The target is a putative transcriptional regulator from Sedimentisphaera cyanobacteriorum.

Target sequence: MRVKVNRYKVKKIMADKQIHTFTDLAYMLGISKNQLSNILSNKFNPVKSNIQELADFLEVSPSELIEQADEEE

Starting minibinder sequence: MSEEELREQVRAKAENAVIGKKRVEEIAGPKYSPETVERMKQAATKLAFSMASQLLEQNGGGSDEEFLAKMLAELEEEANN

Structure prediction before any mutation:
């Protein structure tokens, strides 16, 4: 089963923490907006634990941030 | 990329952990309990460490976790002064 990050779910959970933009989230994590975008896009590498650490920061389980990926490949 | 460039990028990512801890304390400290703030700081630190580790693995350096841990500890020591 493959998974990917659902940015909409991330934004909803961020709002619960009063973090209203990805810019604010990146600022609090100490990373650039581009670095955060890469984590959320899952484009560069297989994500080993980046989603886990983001989920820990937002105090949710990783399952709340991800969705099942399409199998068109 | 060269090994020197790789090391510089890894150091920069580890330095983000120190920056994130400071920013979490500044922003979340007035809003949340000390325990919550500490958990947020630890998670931000683990994220920065994970990103540095992935960069090393991409470039064939997947067994350099000890190097990353030492670098992170040094940067945190400097930030806590």
């Amino acid at each position: 089963m493959r998974v990917k990050v659902n940015r909409y779910k991330v934004k909803k959970i961020m709002a619960d923490k009063q973090i209203h933009t990805f810019t604010d989230l990146a600022y609090m994590l100490g990373i650039s907006k581009n670095q955060l975008s890469n984590i959320l896009s899952n484009k560069f590498n297989p994500v080993k634990s980046n989603i886990q650490e983001l989920a820990d920061f937002l105090e949710v389980s990783p399952s709340e941030l991800i969705e099942q990926a399409d199998e068109e490949e | 990329m060269s090994e020197e460039e790789l090391r510089e990028q890894v150091r920069a990512k580890a330095e983000n952990a120190v920056i994130g801890k400071k920013r979490v304390e500044e922003i979340a400290g007035p809003k949340y309990s000390p325990e919550t703030v500490e958990r947020m700081k630890q998670a931000a630190t683990k994220l920065a460490f994970s990103m540095a580790s992935q960069l090393l693995e991409q470039n064939g350096g997947g067994s350099d976790e000890e190097f990353l841990a030492k670098m992170l500890a040094e940067l945190e020591e400097e930030a806590n002064n």

Every structure and outcome below is a computed prediction, and none has been confirmed by experiment.

## Design 1: positions 16 and 23

Mutating the binder's asparagine 16 to phenylalanine and arginine 23 to isoleucine gives a far poorer predicted binder than the starting sequence, which remains the template for further mutations. No reliable complex emerges. In the template's first helix, Asn16 rests against target Gly30 and Ile31, while Arg23 lies along target Tyr27 and hydrogen-bonds to its backbone. Isoleucine cannot supply that bond, and phenylalanine may be too bulky for its site.

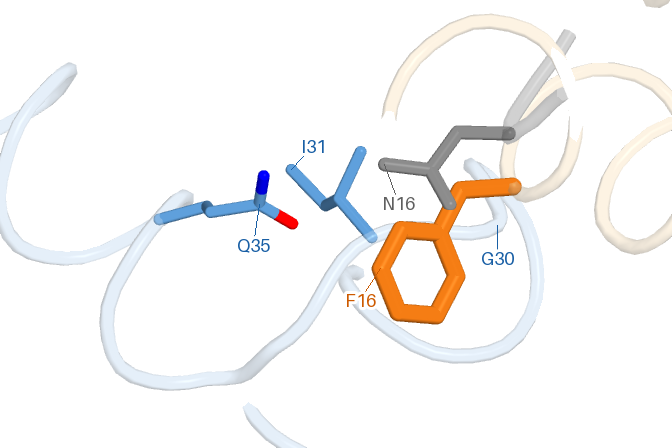
Asparagine 16 to phenylalanine, overlaid on the template's pose near target Gly30, Ile31 and Gln35, with the old side chain gray, the new one orange and target residues blue. Each close-up shows one of several predicted models, with close polar atoms joined by dashes; the text counts only contacts that most of the models share.

## Design 2: positions 13, 23 and 28

With lysine 13 to asparagine, arginine 23 to glutamate and alanine 28 to lysine, the design underperforms severely in silico. Its placement on the target is uncertain. Binder Lys13 and Ala28 only graze target Gln35 and Met28, respectively, so position 23 is the likeliest cause: a carboxylate cannot donate arginine's hydrogen bond.

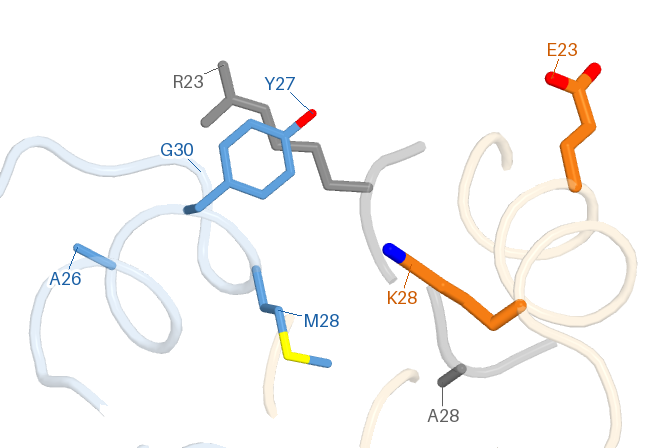
Arginine 23 to glutamate and alanine 28 to lysine, overlaid on the template's pose beside target Ala26, Tyr27, Met28 and Gly30.

## Design 3: positions 27 and 32

Isoleucine 27 to valine, paired with tyrosine 32 to glutamine, is favored by the calculation, and this design becomes the template. The smaller Val27 keeps isoleucine's nonpolar contact with target Tyr27 and Met28. In the binder's loop, Gln32 gives up tyrosine's hydrogen bond to the backbone of target Lys17, while binder Glu26 gains one to target Tyr27. The first helix may settle more comfortably, though neither mutation can be credited alone.

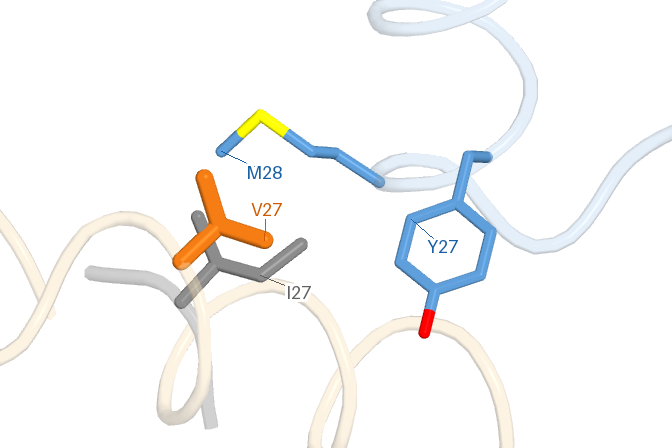
Isoleucine 27 to valine, with target Tyr27 and Met28.

## Design 4: positions 23 and 47

The calculation strongly disfavors arginine 23 to aspartate together with leucine 47 to aspartate. It finds no dependable binding mode. Leu47, in the binder's second helix, normally sits among target Leu29, Ile39, Asn50 and Glu53. Aspartate would put a negative charge beside both nonpolar side chains and an acid, probably compounding the loss of Arg23.

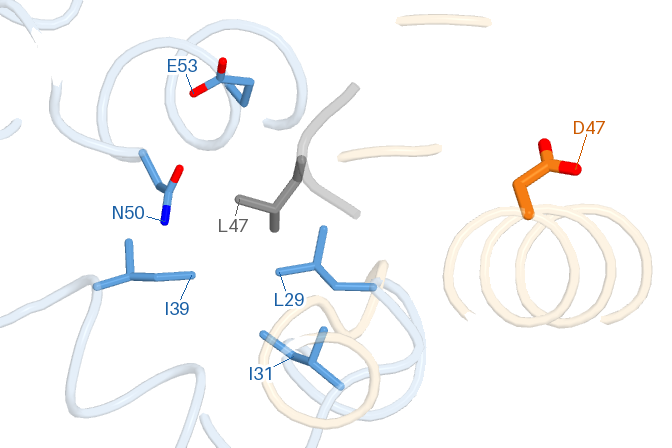
Leucine 47 to aspartate, overlaid on the template's pose among target Leu29, Ile31, Ile39, Asn50 and Glu53.

## Design 5: positions 40, 46 and 71

Methionine 40 to leucine, lysine 46 to arginine and methionine 71 to glutamate yield a poorer predicted binder. Leu40 still meets target Phe57, and Arg46 forms salt bridges with target Glu53 and Asp56 where lysine made only a marginal contact. Position 71, in the third helix, stays off the interface, and binder Lys31 loses target Gln18. The contacts do not clearly explain the decline, but added salt bridges evidently guarantee no gain.

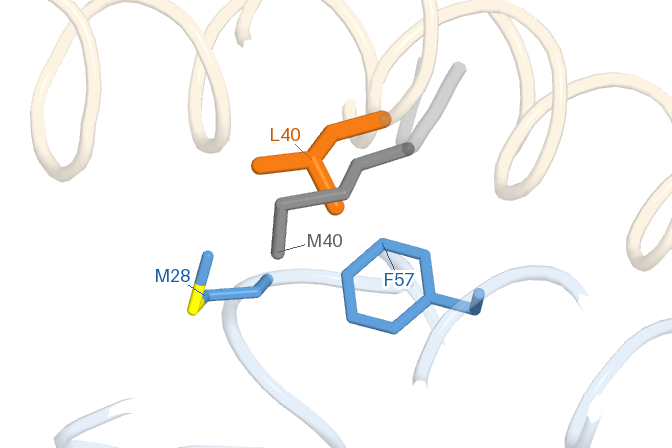
Methionine 40 to leucine, with target Met28 and Phe57.

## Design 6: positions 20 and 54

Combining glycine 20 to alanine with glutamine 54 to serine leaves the design about level in silico, and the template is kept. The methyl group of Ala20 reaches target Leu29, which glycine only skims, although binder Ala44 loses that same partner. The shorter Ser54 drops glutamine's hydrogen bond to target Asn50. These gains and losses may cancel.

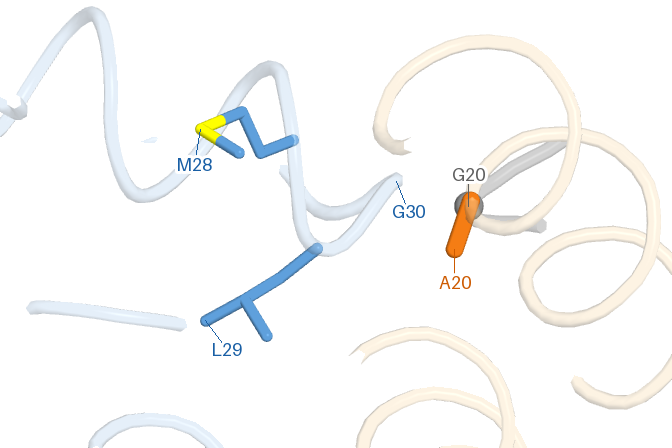
Glycine 20 to alanine, with target Met28, Leu29 and Gly30.

## Design 7: positions 27, 40 and 64

The design carrying valine 27 to phenylalanine, methionine 40 to leucine and aspartate 64 to serine underperforms by a wide margin in silico. Phe27 holds target Met28 but loses target Tyr27. Nearby, binder Arg23 loses its backbone hydrogen bond and binder Val24 parts from target Met28, suggesting that the large ring displaces the helix. Leu40 keeps target Phe57, and loop position 64 remains clear of the target.

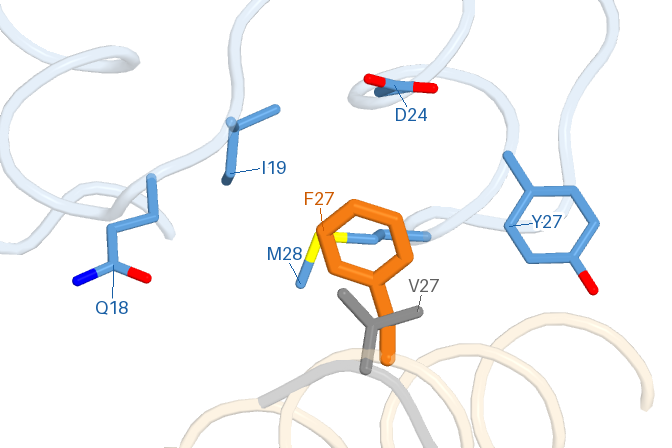
Valine 27 to phenylalanine, with target Gln18, Ile19, Asp24, Tyr27 and Met28.

## Design 8: positions 13, 28 and 46

Lysine 13 to alanine, alanine 28 to valine and lysine 46 to isoleucine are heavily disfavored by the calculation. Val28 and Ile46 make fuller contact with target Met28 and Glu53, respectively, while Ala13 makes none. Binder Asn16 gains a hydrogen bond to the backbone of target Gly30 and binder Met51 reaches target Ile31, but binder Ile19 leaves target Gly30. These shifts do not account for so large a drop.

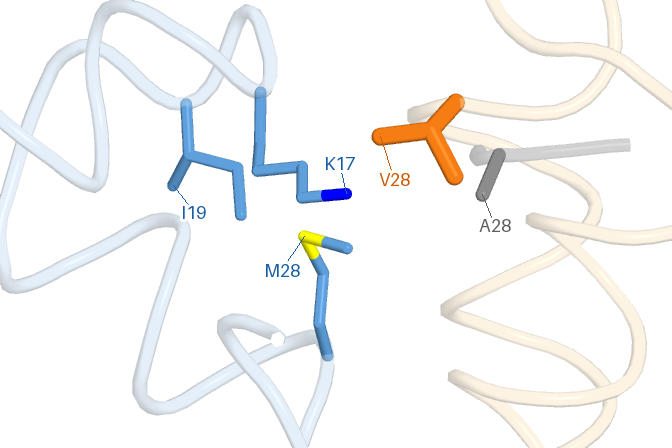
Alanine 28 to valine, with target Lys17, Ile19 and Met28.

## Design 9: positions 47 and 51

A much poorer predicted binder results from leucine 47 to methionine with methionine 51 to histidine. Met47 keeps target Leu29 and Glu53 and reaches Leu54, but abandons Ile39 and Asn50. His51 moves from target Gln35 to those vacated residues, hydrogen-bonding to target Asn50 as binder Gln54 loses its own bond there. Binder Arg23 also loses target Met28. The rearranged side chains apparently fit less well than the original pair.

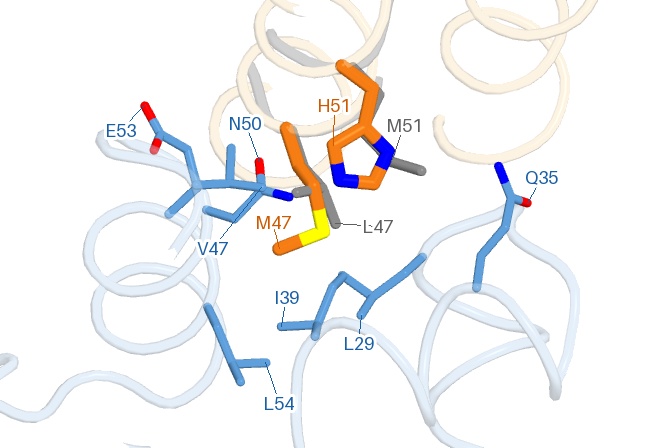
Leucine 47 to methionine and methionine 51 to histidine, with target Leu29, Gln35, Ile39, Val47, Asn50, Glu53 and Leu54.

## Design 10: positions 28 and 47

Alanine 28 to leucine plus leucine 47 to glutamine greatly underperforms the template in silico. The complex cannot be modelled with confidence. Glutamine would bring a polar amide against target Leu29 and Ile39, where leucine offers hydrocarbon, and binder Leu28 may crowd target Met28.

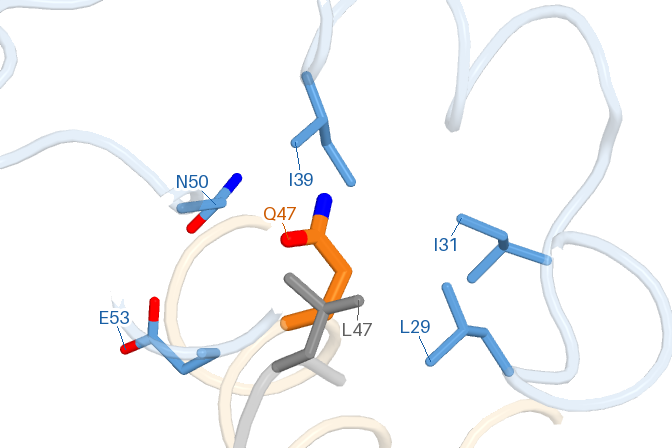
Leucine 47 to glutamine, overlaid on the template's pose among target Leu29, Ile31, Ile39, Asn50 and Glu53.

## Design 11: positions 14, 19 and 46

Alanine 14 to leucine, isoleucine 19 to threonine and lysine 46 to serine produce a better predicted binder, which takes over as the template. Thr19 preserves the contact with target Gly30, Ser46 brushes target Glu53 as lysine did, and position 14 stays outside the interface. Binder Ala44 loses target Phe57. No new contact explains the gain, although a smaller, more polar residue may suit the backbone surface at target Gly30.

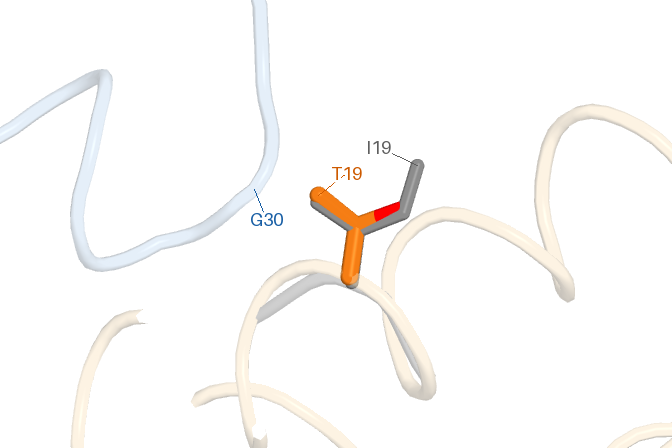
Isoleucine 19 to threonine, with target Gly30.

## Design 12: positions 23, 27 and 39

Together, arginine 23 to tyrosine, valine 27 to threonine and arginine 39 to lysine are strongly disfavored by the calculation. Tyr23 still lies on target Tyr27 and Met28, but hydrogen-bonds to target Asp24 instead of the Tyr27 backbone. The polar Thr27 retains only a glancing contact with target Met28. Binder Glu26 loses its bond to target Tyr27, and binder Thr19 leaves target Gly30. Since Lys39 preserves the salt bridge to target Glu59, the damage probably lies along the first helix.

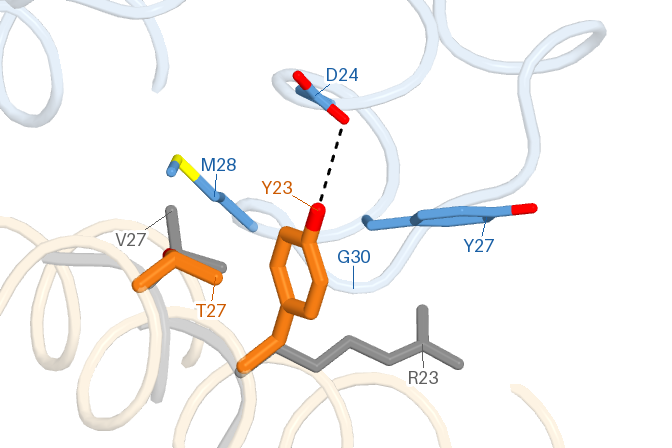
Arginine 23 to tyrosine and valine 27 to threonine, with target Asp24, Tyr27, Met28 and Gly30.

## Design 13: positions 16, 40 and 54

With asparagine 16 to threonine, methionine 40 to glutamine and glutamine 54 to serine, the design underperforms in silico. Thr16 touches target Ile31 as well as Gly30, and Gln40 stays on target Phe57, though with a more polar side chain. Ser54 forfeits hydrogen bonds to target Asn50 and the Lys48 backbone. Binder Thr36 gains a bond to target Glu59, but binder Val24, Val27 and Lys31 each lose packing, which suggests a looser fit overall.

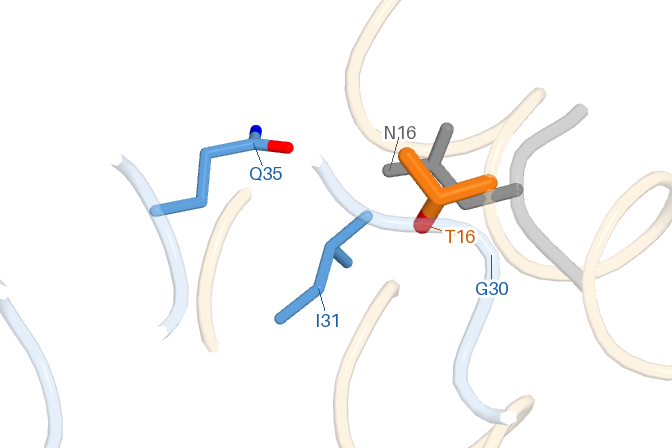
Asparagine 16 to threonine, with target Gly30, Ile31 and Gln35.

## Design 14: positions 23 and 26

Arginine 23 to phenylalanine and glutamate 26 to valine make for a far poorer predicted binder. No trustworthy arrangement of the chains is found. Both original residues hydrogen-bond to target Tyr27 and neither new side chain can, so nonpolar contact alone seems insufficient here.

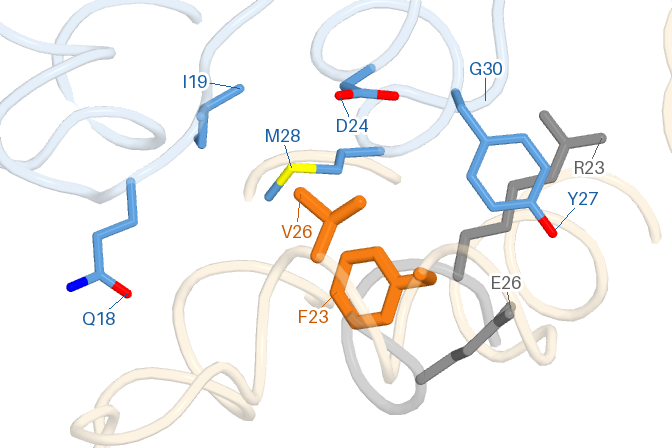
Arginine 23 to phenylalanine and glutamate 26 to valine, overlaid on the template's pose near target Gln18, Ile19, Asp24, Tyr27, Met28 and Gly30.

## Design 15: positions 20, 58 and 81

The combination of glycine 20 to alanine, glutamine 58 to glutamate and asparagine 81 to glutamine outperforms the template in silico and replaces it. Ala20 again settles against target Leu29, and binder Ala44 regains target Phe57. Positions 58 and 81 have no lasting target contact before or after. Alanine may fill a small gap and steady the helix, this time with binder Gln54 intact, but its contribution is not isolated.

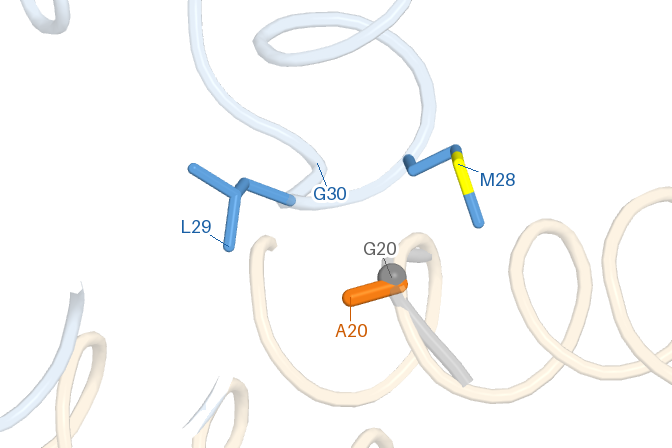
Glycine 20 to alanine, with target Met28, Leu29 and Gly30.

## Design 16: positions 36 and 50

Threonine 36 to lysine with serine 50 to tyrosine is sharply disfavored by the calculation. The binder's position is left unresolved. Ser50 hydrogen-bonds to target Asn50, and a tyrosine ring probably cannot fit in its place. Binder Thr36 lies lightly against target Lys17 and Glu59, so lysine there could meet repulsion as well as attraction.

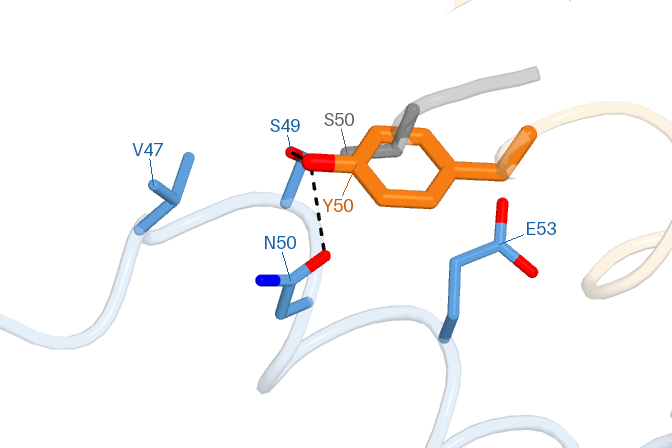
Serine 50 to tyrosine, overlaid on the template's pose near target Val47, Ser49, Asn50 and Glu53.

## Design 17: positions 16, 24 and 31

Mutating asparagine 16 to isoleucine, valine 24 to tyrosine and lysine 31 to threonine gives a much poorer predicted binder. No convincing complex forms. Val24 nestles against target Met28 and Phe57, where tyrosine may be too large. Ile16 removes a polar group beside target Gly30 and Ile31, and Thr31 may fall short of target Gln18.

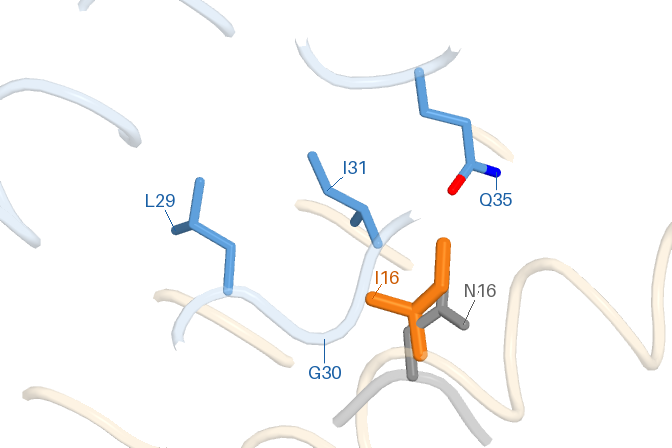
Asparagine 16 to isoleucine, overlaid on the template's pose near target Leu29, Gly30, Ile31 and Gln35.

## Design 18: positions 23 and 47

Arginine 23 to valine and leucine 47 to isoleucine underperform drastically in silico. The modelled placement is unreliable. Valine cannot reproduce arginine's hydrogen bond to target Tyr27. Isoleucine branches closer to the backbone than leucine and may fit poorly among target Leu29, Ile31, Ile39, Asn50 and Glu53, though the loss of Arg23 could explain the result alone.

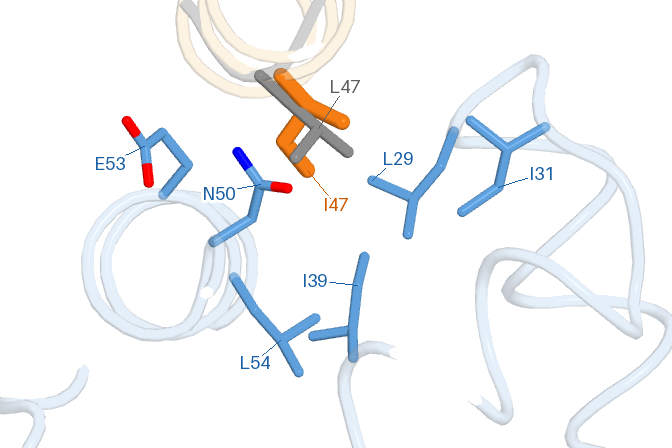
Leucine 47 to isoleucine, overlaid on the template's pose among target Leu29, Ile31, Ile39, Asn50, Glu53 and Leu54.

## Final design and preferences of the target

Design 15 is the best overall and a far better predicted binder than the start, with a confidently modelled interface. It carries all the mutations of designs 3, 11 and 15.

Final sequence: MSEEELREQVRAKLENAVTAKKRVEEVAGPKQSPETVERMKQAATSLAFSMASQLLEENGGGSDEEFLAKMLAELEEEANQ

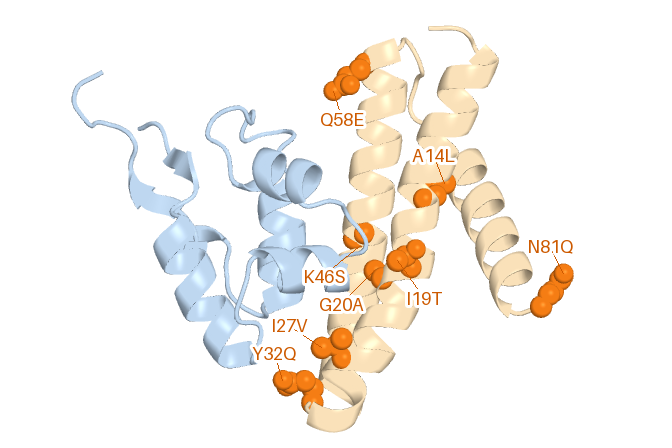
The final complex, with the target pale blue, the binder pale orange and side chains that differ from the start as orange spheres.

The predictions favor a binder whose first two helices cover the target's nonpolar Met28, Leu29, Ile31, Ile39 and Phe57 with modestly sized side chains. On the first helix, they favor Arg23 and Glu26 hydrogen-bonding to target Tyr27, compact nonpolar residues at 20, 24, 27 and 28, and small polar residues at 16 and 19 beside target Gly30. On the second, they favor Leu47 in the pocket by target Leu29 and Ile39, Met40, Ala43 and Ala44 over target Phe57, and Met51 against target Gln35. Around these, binder Ser50 bonds to target Asn50, binder Gln54 and Glu57 engage target Lys48, and binder Arg39 pairs with target Glu59.

Every design that replaces Arg23 or Leu47 is strongly disfavored, as are those with aromatic rings at binder positions 16, 24, 27 or 50. Designs with larger residues at 28, or with substitutions at 40, also underperform in silico. Because mutations always come in groups, these preferences are inferences, but the predictions consistently favor preserving the central contacts and making small adjustments around them.